The starting design is an 80-residue helical minibinder, modelled against an SCP2 domain-containing protein from flowering plants (Mesangiospermae).

Target sequence: MATVQLKSDFIFELLKRFLQTDEGIAVKNKVNLVYQFNLAPEKIGKDEVSYTIDLKKGEVIKGPYEGGKPDTTFTLRDEDFVKLADGKLNPQIAFMRGALKIKGSLSAAQKFTPDIFPKRPKL

Starting binder: SLDDYSDEEFLKAYFSNSRLIEFLMKVNTGGHEGTDAEFEKILAEAKNLSPEQRKWFREAFKKERKEAREYKKLKEEEAQ

A model of the two together, with the target as the first chain:
Amino acid sequence: MATVQLKSDFIFELLKRFLQTDEGIAVKNKVNLVYQFNLAPEKIGKDEVSYTIDLKKGEVIKGPYEGGKPDTTFTLRDEDFVKLADGKLNPQIAFMRGALKIKGSLSAAQKFTPDIFPKRPKL
Amino acid sequence: SLDDYSDEEFLKAYFSNSRLIEFLMKVNTGGHEGTDAEFEKILAEAKNLSPEQRKWFREAFKKERKEAREYKKLKEEEAQ
């Protein structure tokens, strides 16, 4: 139920740590918006798990945003979120192909770029 | 690559046409059903779109409208 394991779980943990770095704080202050992600393990509309990325407070929380309306809510499959965070899926293209639902402010949605996510270390 | 370059030009046209994108966002989330006539009026105001890109946006509109109906059904079934 609330403890469904997602491929994306580790990405949110990395982001939580990134937001405590000087680079992450700079990104947070530049964007200064609240995003909610609804992630479907298999099919959009089924068993969705929410994450909140609060770039006003610098917080990442598993669960829906409880401070009111997020500036933008994204709904997509868990595996597509991984691609998005890796810079391998463009959110605007995903939206038009139906892989991503966007609710809320368009300007807020456009500020959410792959640069918000820390790059994975290369070996 | 040619694919990467094509995507960049498409995205530039996308970001230049905020009214069109905002309309599609409302359709996608079920906030506005949107008629074909309403969509065609907004598409006609769009700038810097090739005929192929205009066809793409028409297909996107119809797909998003259909998927919004299906998403609503799925969420209703989950709530039962």
């Amino acid at each position: 139920m609330a403890t469904v394991q997602l491929k994306s779980d580790f990405i949110f943990e990395l982001l939580k740590r990134f937001l405590q770095t000087d680079e992450g704080i700079a990104v947070k202050n530049k964007v200064n918006l609240v995003y909610q992600f609804n992630l479907a393990p298999e099919k959009i509309g089924k068993d969705e798990v929410s994450y909140t990325i609060d770039l006003k407070k610098g917080e990442v929380i598993k669960g829906p945003y409880e401070g009111g309306k997020p500036d933008t809510t994204f709904t997509l499959r868990d595996e597509d979120f991984v691609k998005l965070a890796d810079g391998k899926l463009n959110p605007q293209i995903a939206f038009m192909r139906g892989a991503l639902k966007i609710k809320g402010s368009l300007s807020a949605a456009q500020k959410f770029t792959p640069d918000i996510f820390p790059k994975r270390p290369k070996l | 690559s040619l694919d990467d370059y094509s995507d960049e030009e498409f995205l530039k046209a996308y970001f230049s046409n905020s009214r069109l994108i905002e309309f599609l966002m409302k359709v996608n989330t079920g906030g506005h059903e949107g008629t074909d006539a309403e969509f065609e009026k907004i598409l006609a105001e769009a700038k810097n779109l090739s005929p192929e890109q205009r066809k793409w946006f028409r297909e996107a509109f119809k797909k998003e409208r259909k998927e919004a109906r299906e998403y609503k059904k799925l969420k209703e079934e989950e709530a039962q």

Every structure and change in binding described here is computed, and none has been confirmed by measurement.

The binder's first helix lies across target Gln92, Ile93, Phe95 and Met96, and its second meets target Phe95, Leu106 and the strand from Lys101 to Lys103. Its fourth helix runs from target Met96 to the loop spanning Ile44 to Glu48. Each round makes substitutions in the incumbent, the best binder so far, and they carry forward only if the variant outranks it.

If M25E and E78I are engineered into the starting binder, the target is predicted to find it a far looser partner. Binder Met25 sits among target Phe95, Ile102 and Leu106, where burying a charge is probably costly. Isoleucine also cannot make binder Glu78's side-chain hydrogen bond to the backbone of target Asp47. The variant cannot be placed reliably, so both explanations are inferences.

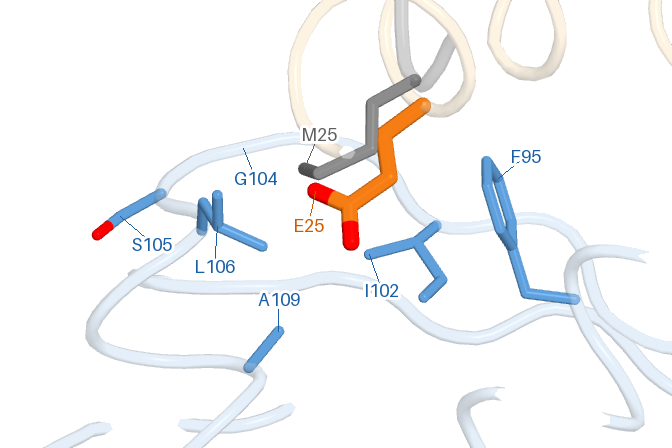
M25E overlaid near target Phe95, Ile102 and Leu106, with the old side chain gray, the new one orange and target residues blue. Here and below, any dashes link polar atoms that lie close in one sampled model; a bond that most other predictions lack is treated as absent in the text.

For W56Q with Y71E, the computed call is far worse. Binder Trp56 covers target Met96, while binder Tyr71 rests against target Ile44, Gly45, Thr75 and Lys101 and hydrogen-bonds to Glu48. No dependable complex emerges, but losing both rings and bringing an acid toward target Glu48 are plausible penalties.

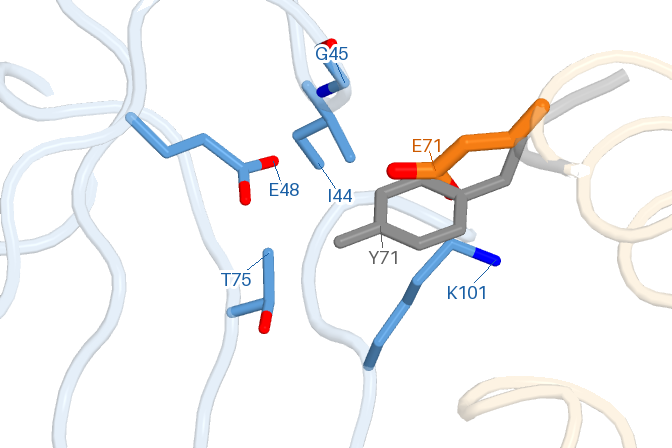
Y71E overlaid near target Ile44, Glu48 and Lys101.

F15R with F57Q gives a much worse predicted binder. Binder Phe15 leans on target Gln92 and Gln110, and binder Phe57 on target Met96. Polar replacements may sacrifice that packing or unsettle the binder's own core, though where they would sit is unresolved.

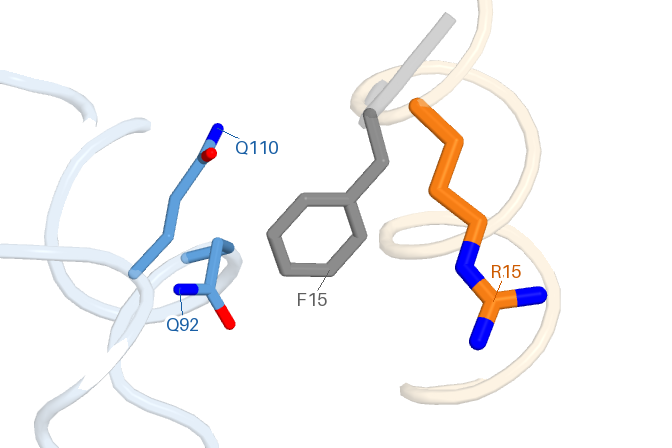
F15R overlaid near target Gln92 and Gln110.

With K63D and K75L, the variant's modelled affinity falls sharply. Binder Lys63 only grazes target Arg97 and Gly98, whereas binder Lys75 forms a salt bridge with target Glu48. Leucine cannot keep that charge pair, which may matter, but there is no trustworthy structure to check.

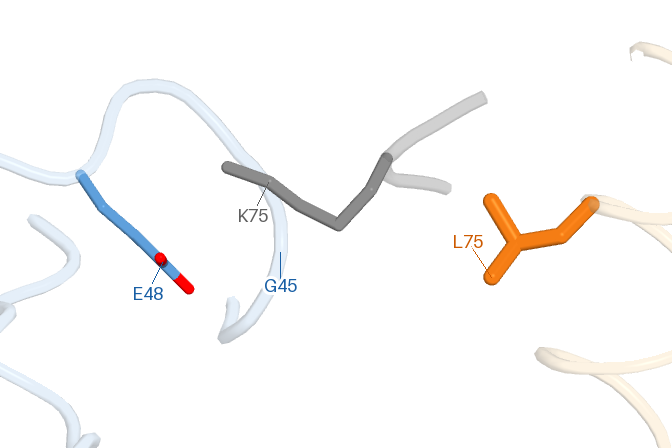
K75L overlaid near target Gly45 and Glu48.

Applied together, F15N and S18Y are predicted to be detrimental to binding. The binder gives up the ring beside target Gln92 and Gln110, and gains a bulky one where its Ser18 brushed target Leu106. Lost packing and crowding are both possible, as the variant's placement is uncertain.

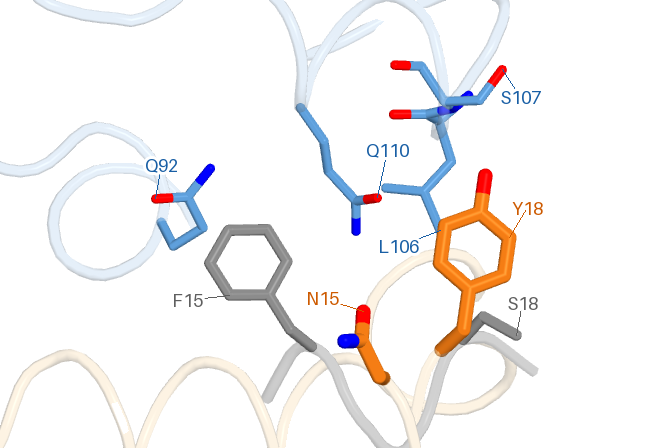
F15N and S18Y overlaid near target Gln92, Leu106 and Gln110.

If F10Y and S18F go in, the expected result is a far looser partner. Binder Phe10 touches target Ile93 and Met96, nonpolar side chains that offer little to an added hydroxyl. Binder position 18 again receives a large ring, but without a settled pose neither substitution can take the blame.

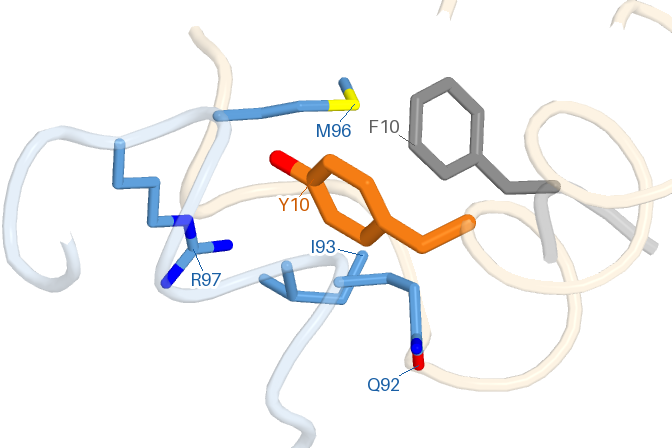
F10Y overlaid near target Ile93 and Met96.

For L11W with F15M, the prediction is far worse binding. Binder Leu11 fits against target Asn90, Gln92 and Ile93, where tryptophan may be too large, and flexible methionine may substitute poorly for binder Phe15. The modelling yields no clear arrangement to confirm either idea.

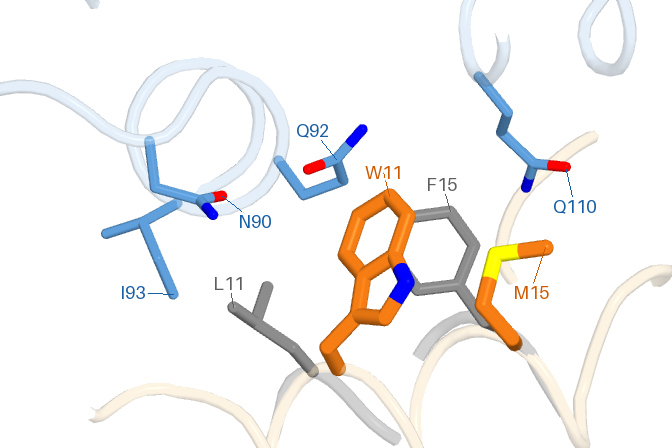
L11W and F15M overlaid near target Asn90, Gln92, Ile93 and Gln110.

F10S with Y14F makes a much weaker binder in the computation. Serine is probably too small to cover target Ile93 and Met96, while binder position 14, beside target Gln92, Phe95 and Met96, sheds only a hydroxyl. The first is the larger chemical change, but the two are not separated, and the bound geometry is unclear.

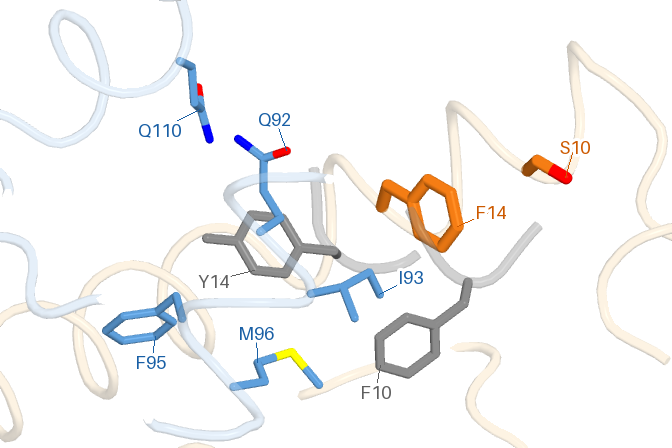
Y14F and F10S overlaid near target Gln92, Ile93, Phe95 and Met96.

With L11V and E78Q, predicted affinity is roughly maintained. The shorter binder Val11 scarcely reaches target Gln92. Binder Gln78 keeps the hydrogen bond to target Asp47's backbone, removes a like-charge pairing there and touches target Lys46. That relief may offset the lost packing and the hydrogen bonds dropped by binder Asn28 and Tyr71. The starting design remains the incumbent.

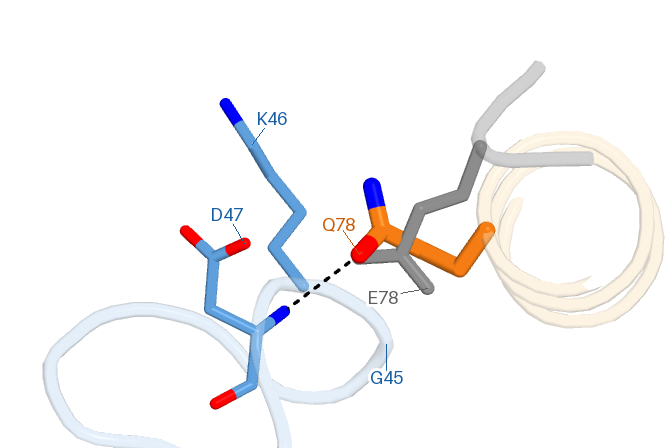
E78Q beside target Gly45, Lys46 and Asp47.

Applied to this binder, L2I and F10L are predicted to benefit binding. Binder Leu2 has no steady contact, but Ile2 reaches target Met96 and Arg97. Binder Leu10 keeps the old ring's contacts with target Ile93 and Met96 and adds Arg97, which also gains a hydrogen bond from binder Tyr5's backbone. This end of the binder seems to settle closer, although its Ile21 and Leu24 lose contacts. Both substitutions carry forward in the new incumbent.

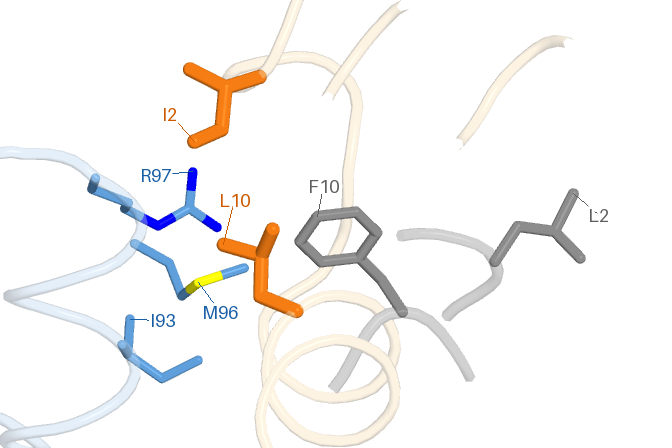
F10L and L2I near target Ile93, Met96 and Arg97, with the old binder overlaid on the new pose.

If G31E and E64F are added, the target is predicted to gain a far tighter partner. Binder Glu64 only skims target Phe95 in the incumbent, whereas Phe64 lies against target Phe95, Met96 and Gly98, a largely nonpolar surface that should suit a ring. Binder Glu31 meets target Lys103, where glycine made no lasting contact, and their opposite charges may help. Binder Asn28 gains hydrogen bonds to target Leu100 and Lys101, while binder Leu10 and Phe15 lose contacts. The pair shares the credit and joins the incumbent.

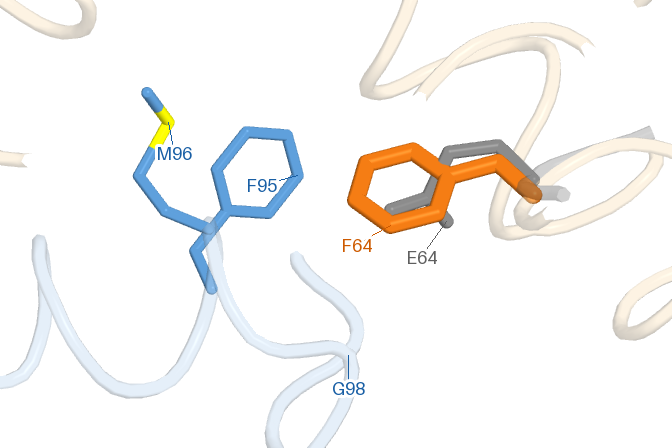
E64F beside target Phe95, Met96 and Gly98.

For F64D with E78W, the computed call is far worse. Binder Asp64 keeps none of the ring's contacts with target Phe95, Met96 and Gly98, consistent with that patch preferring a hydrophobe to an acid. Binder Trp78 touches target Asp47 but loses the hydrogen bond to its backbone, and binder Asn28 loses its recent hydrogen bonds too.

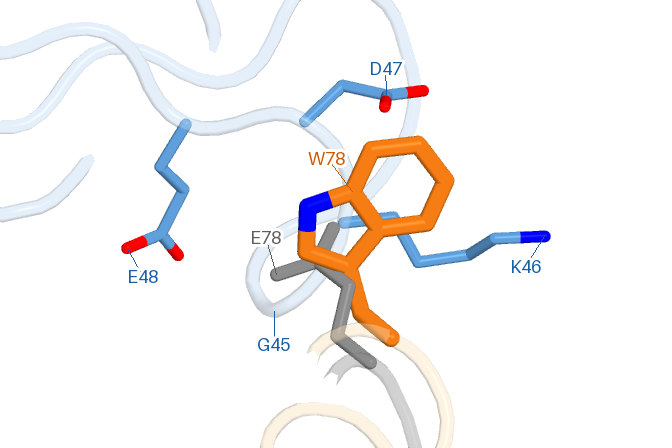
E78W beside target Lys46, Asp47 and Glu48.

S18P with E67Q brings essentially no change in predicted binding. Binder Pro18 drops serine's faint contact with target Leu106. Binder Gln67 hydrogen-bonds to the backbone of target Gly98, which glutamate hardly reached, and binder Lys63 bonds to that of target Arg97. Binder Asn28 loses hydrogen bonds, perhaps cancelling these gains, and the incumbent stays.

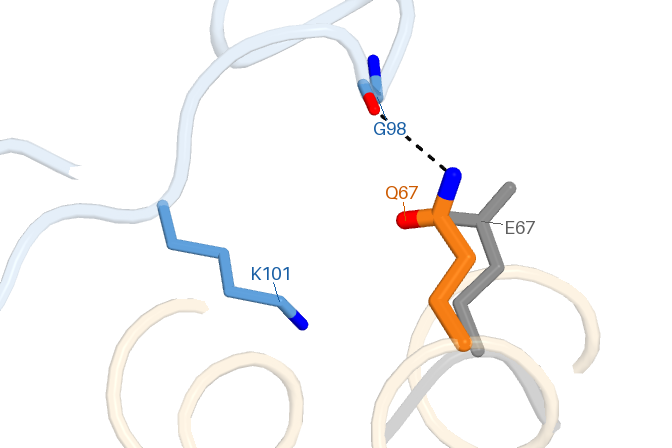
E67Q beside target Gly98 and Lys101.

With N28A and E67D, computed affinity drops steeply. Binder Ala28 retains its main-chain hydrogen bond to target Lys101 but lacks asparagine's side-chain bonds to Lys101 and the Leu100 backbone. Binder position 67 is marginal before and after. This points tentatively to position 28, although the previous round loses the same bonds without a net penalty.

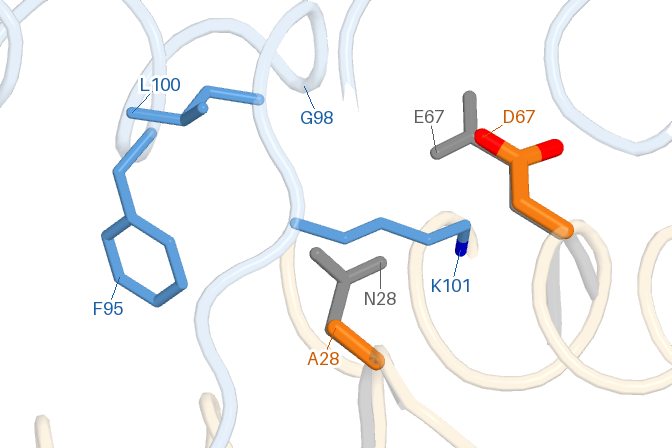
N28A and E67D beside target Gly98, Leu100 and Lys101.

Applied to the incumbent, T29Y and E78K are predicted to harm binding. Binder Thr29 contacts only target Lys103, while Tyr29 also covers Lys101 and Ile102 and hydrogen-bonds to target Asn38 and Thr75. Binder Lys78, despite its complementary charge, hardly meets target Asp47 and Glu48 and forfeits glutamate's hydrogen bond. That loss may outweigh the tyrosine's gains, but the contacts alone do not explain the result.

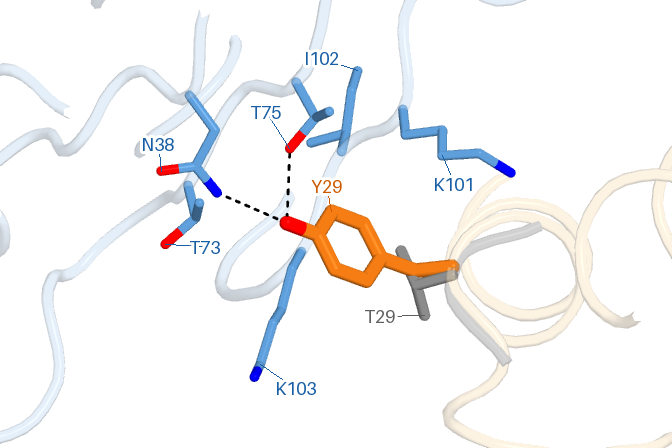
T29Y beside target Asn38, Thr75 and Lys103.

If M25F and Y71E are introduced, a far looser partner is expected. A rigid ring may not fit where binder Met25 bends among target Phe95, Ile102 and Leu106, and binder Glu71 again trades tyrosine's contacts for possible repulsion from target Glu48. This variant has no reliable bound model.

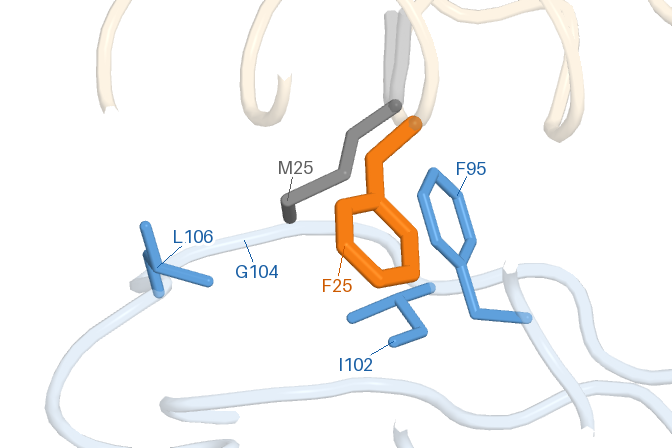
M25F overlaid near target Phe95, Ile102 and Leu106.

For L11P with E22W, the modelled outcome is far worse. Binder position 11 shifts from target Ile93 to Gln92, and binder Tyr5 and Asp7 lose their hydrogen bond and salt bridge to target Arg97, suggesting that proline distorts the first helix. Binder Trp22, though larger than glutamate, makes only glancing contact with target Leu106.

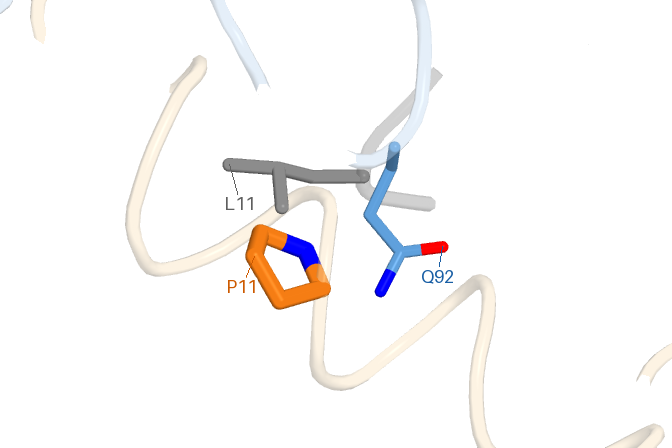
L11P near target Gln92, with the old binder overlaid on the new pose.

The best design overall carries L2I, F10L, G31E and E64F. It is predicted to bind far better than the start, and its interface is modelled with confidence.

Final binder: SIDDYSDEELLKAYFSNSRLIEFLMKVNTGEHEGTDAEFEKILAEAKNLSPEQRKWFREAFKKFRKEAREYKKLKEEEAQ

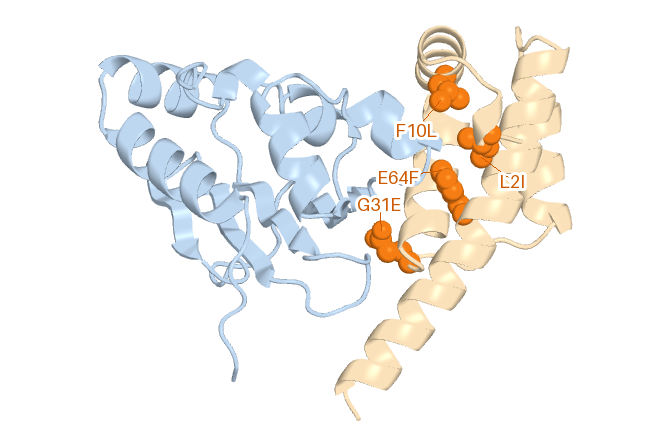
The final complex, with the target pale blue, the binder pale orange and side chains that differ from the start as orange spheres.

The predictions favor a binder that covers target Ile93, Phe95, Met96 and Leu106 with well-fitted hydrophobic side chains: leucines at binder positions 10 and 11, methionine at 25, and aromatic rings at 14, 56 and 64. Around that patch, they favor polar partners, with binder Tyr5's backbone and Asp7 at target Arg97, binder Asn28 at target Leu100 and Lys101, and binder Glu31 at target Lys103. Farther along, binder Tyr71 and Lys75 hold target Glu48, and glutamate or glutamine at binder position 78 reaches the backbone of target Asp47.

Because the substitutions come in pairs, the cautions are inferences. The predictions argue against acids at binder positions 25, 64 and 71, large rings at 11 and 18, proline at 11, and swapping interface aromatics for polar side chains. Extra contacts at one site may not repay those lost at another.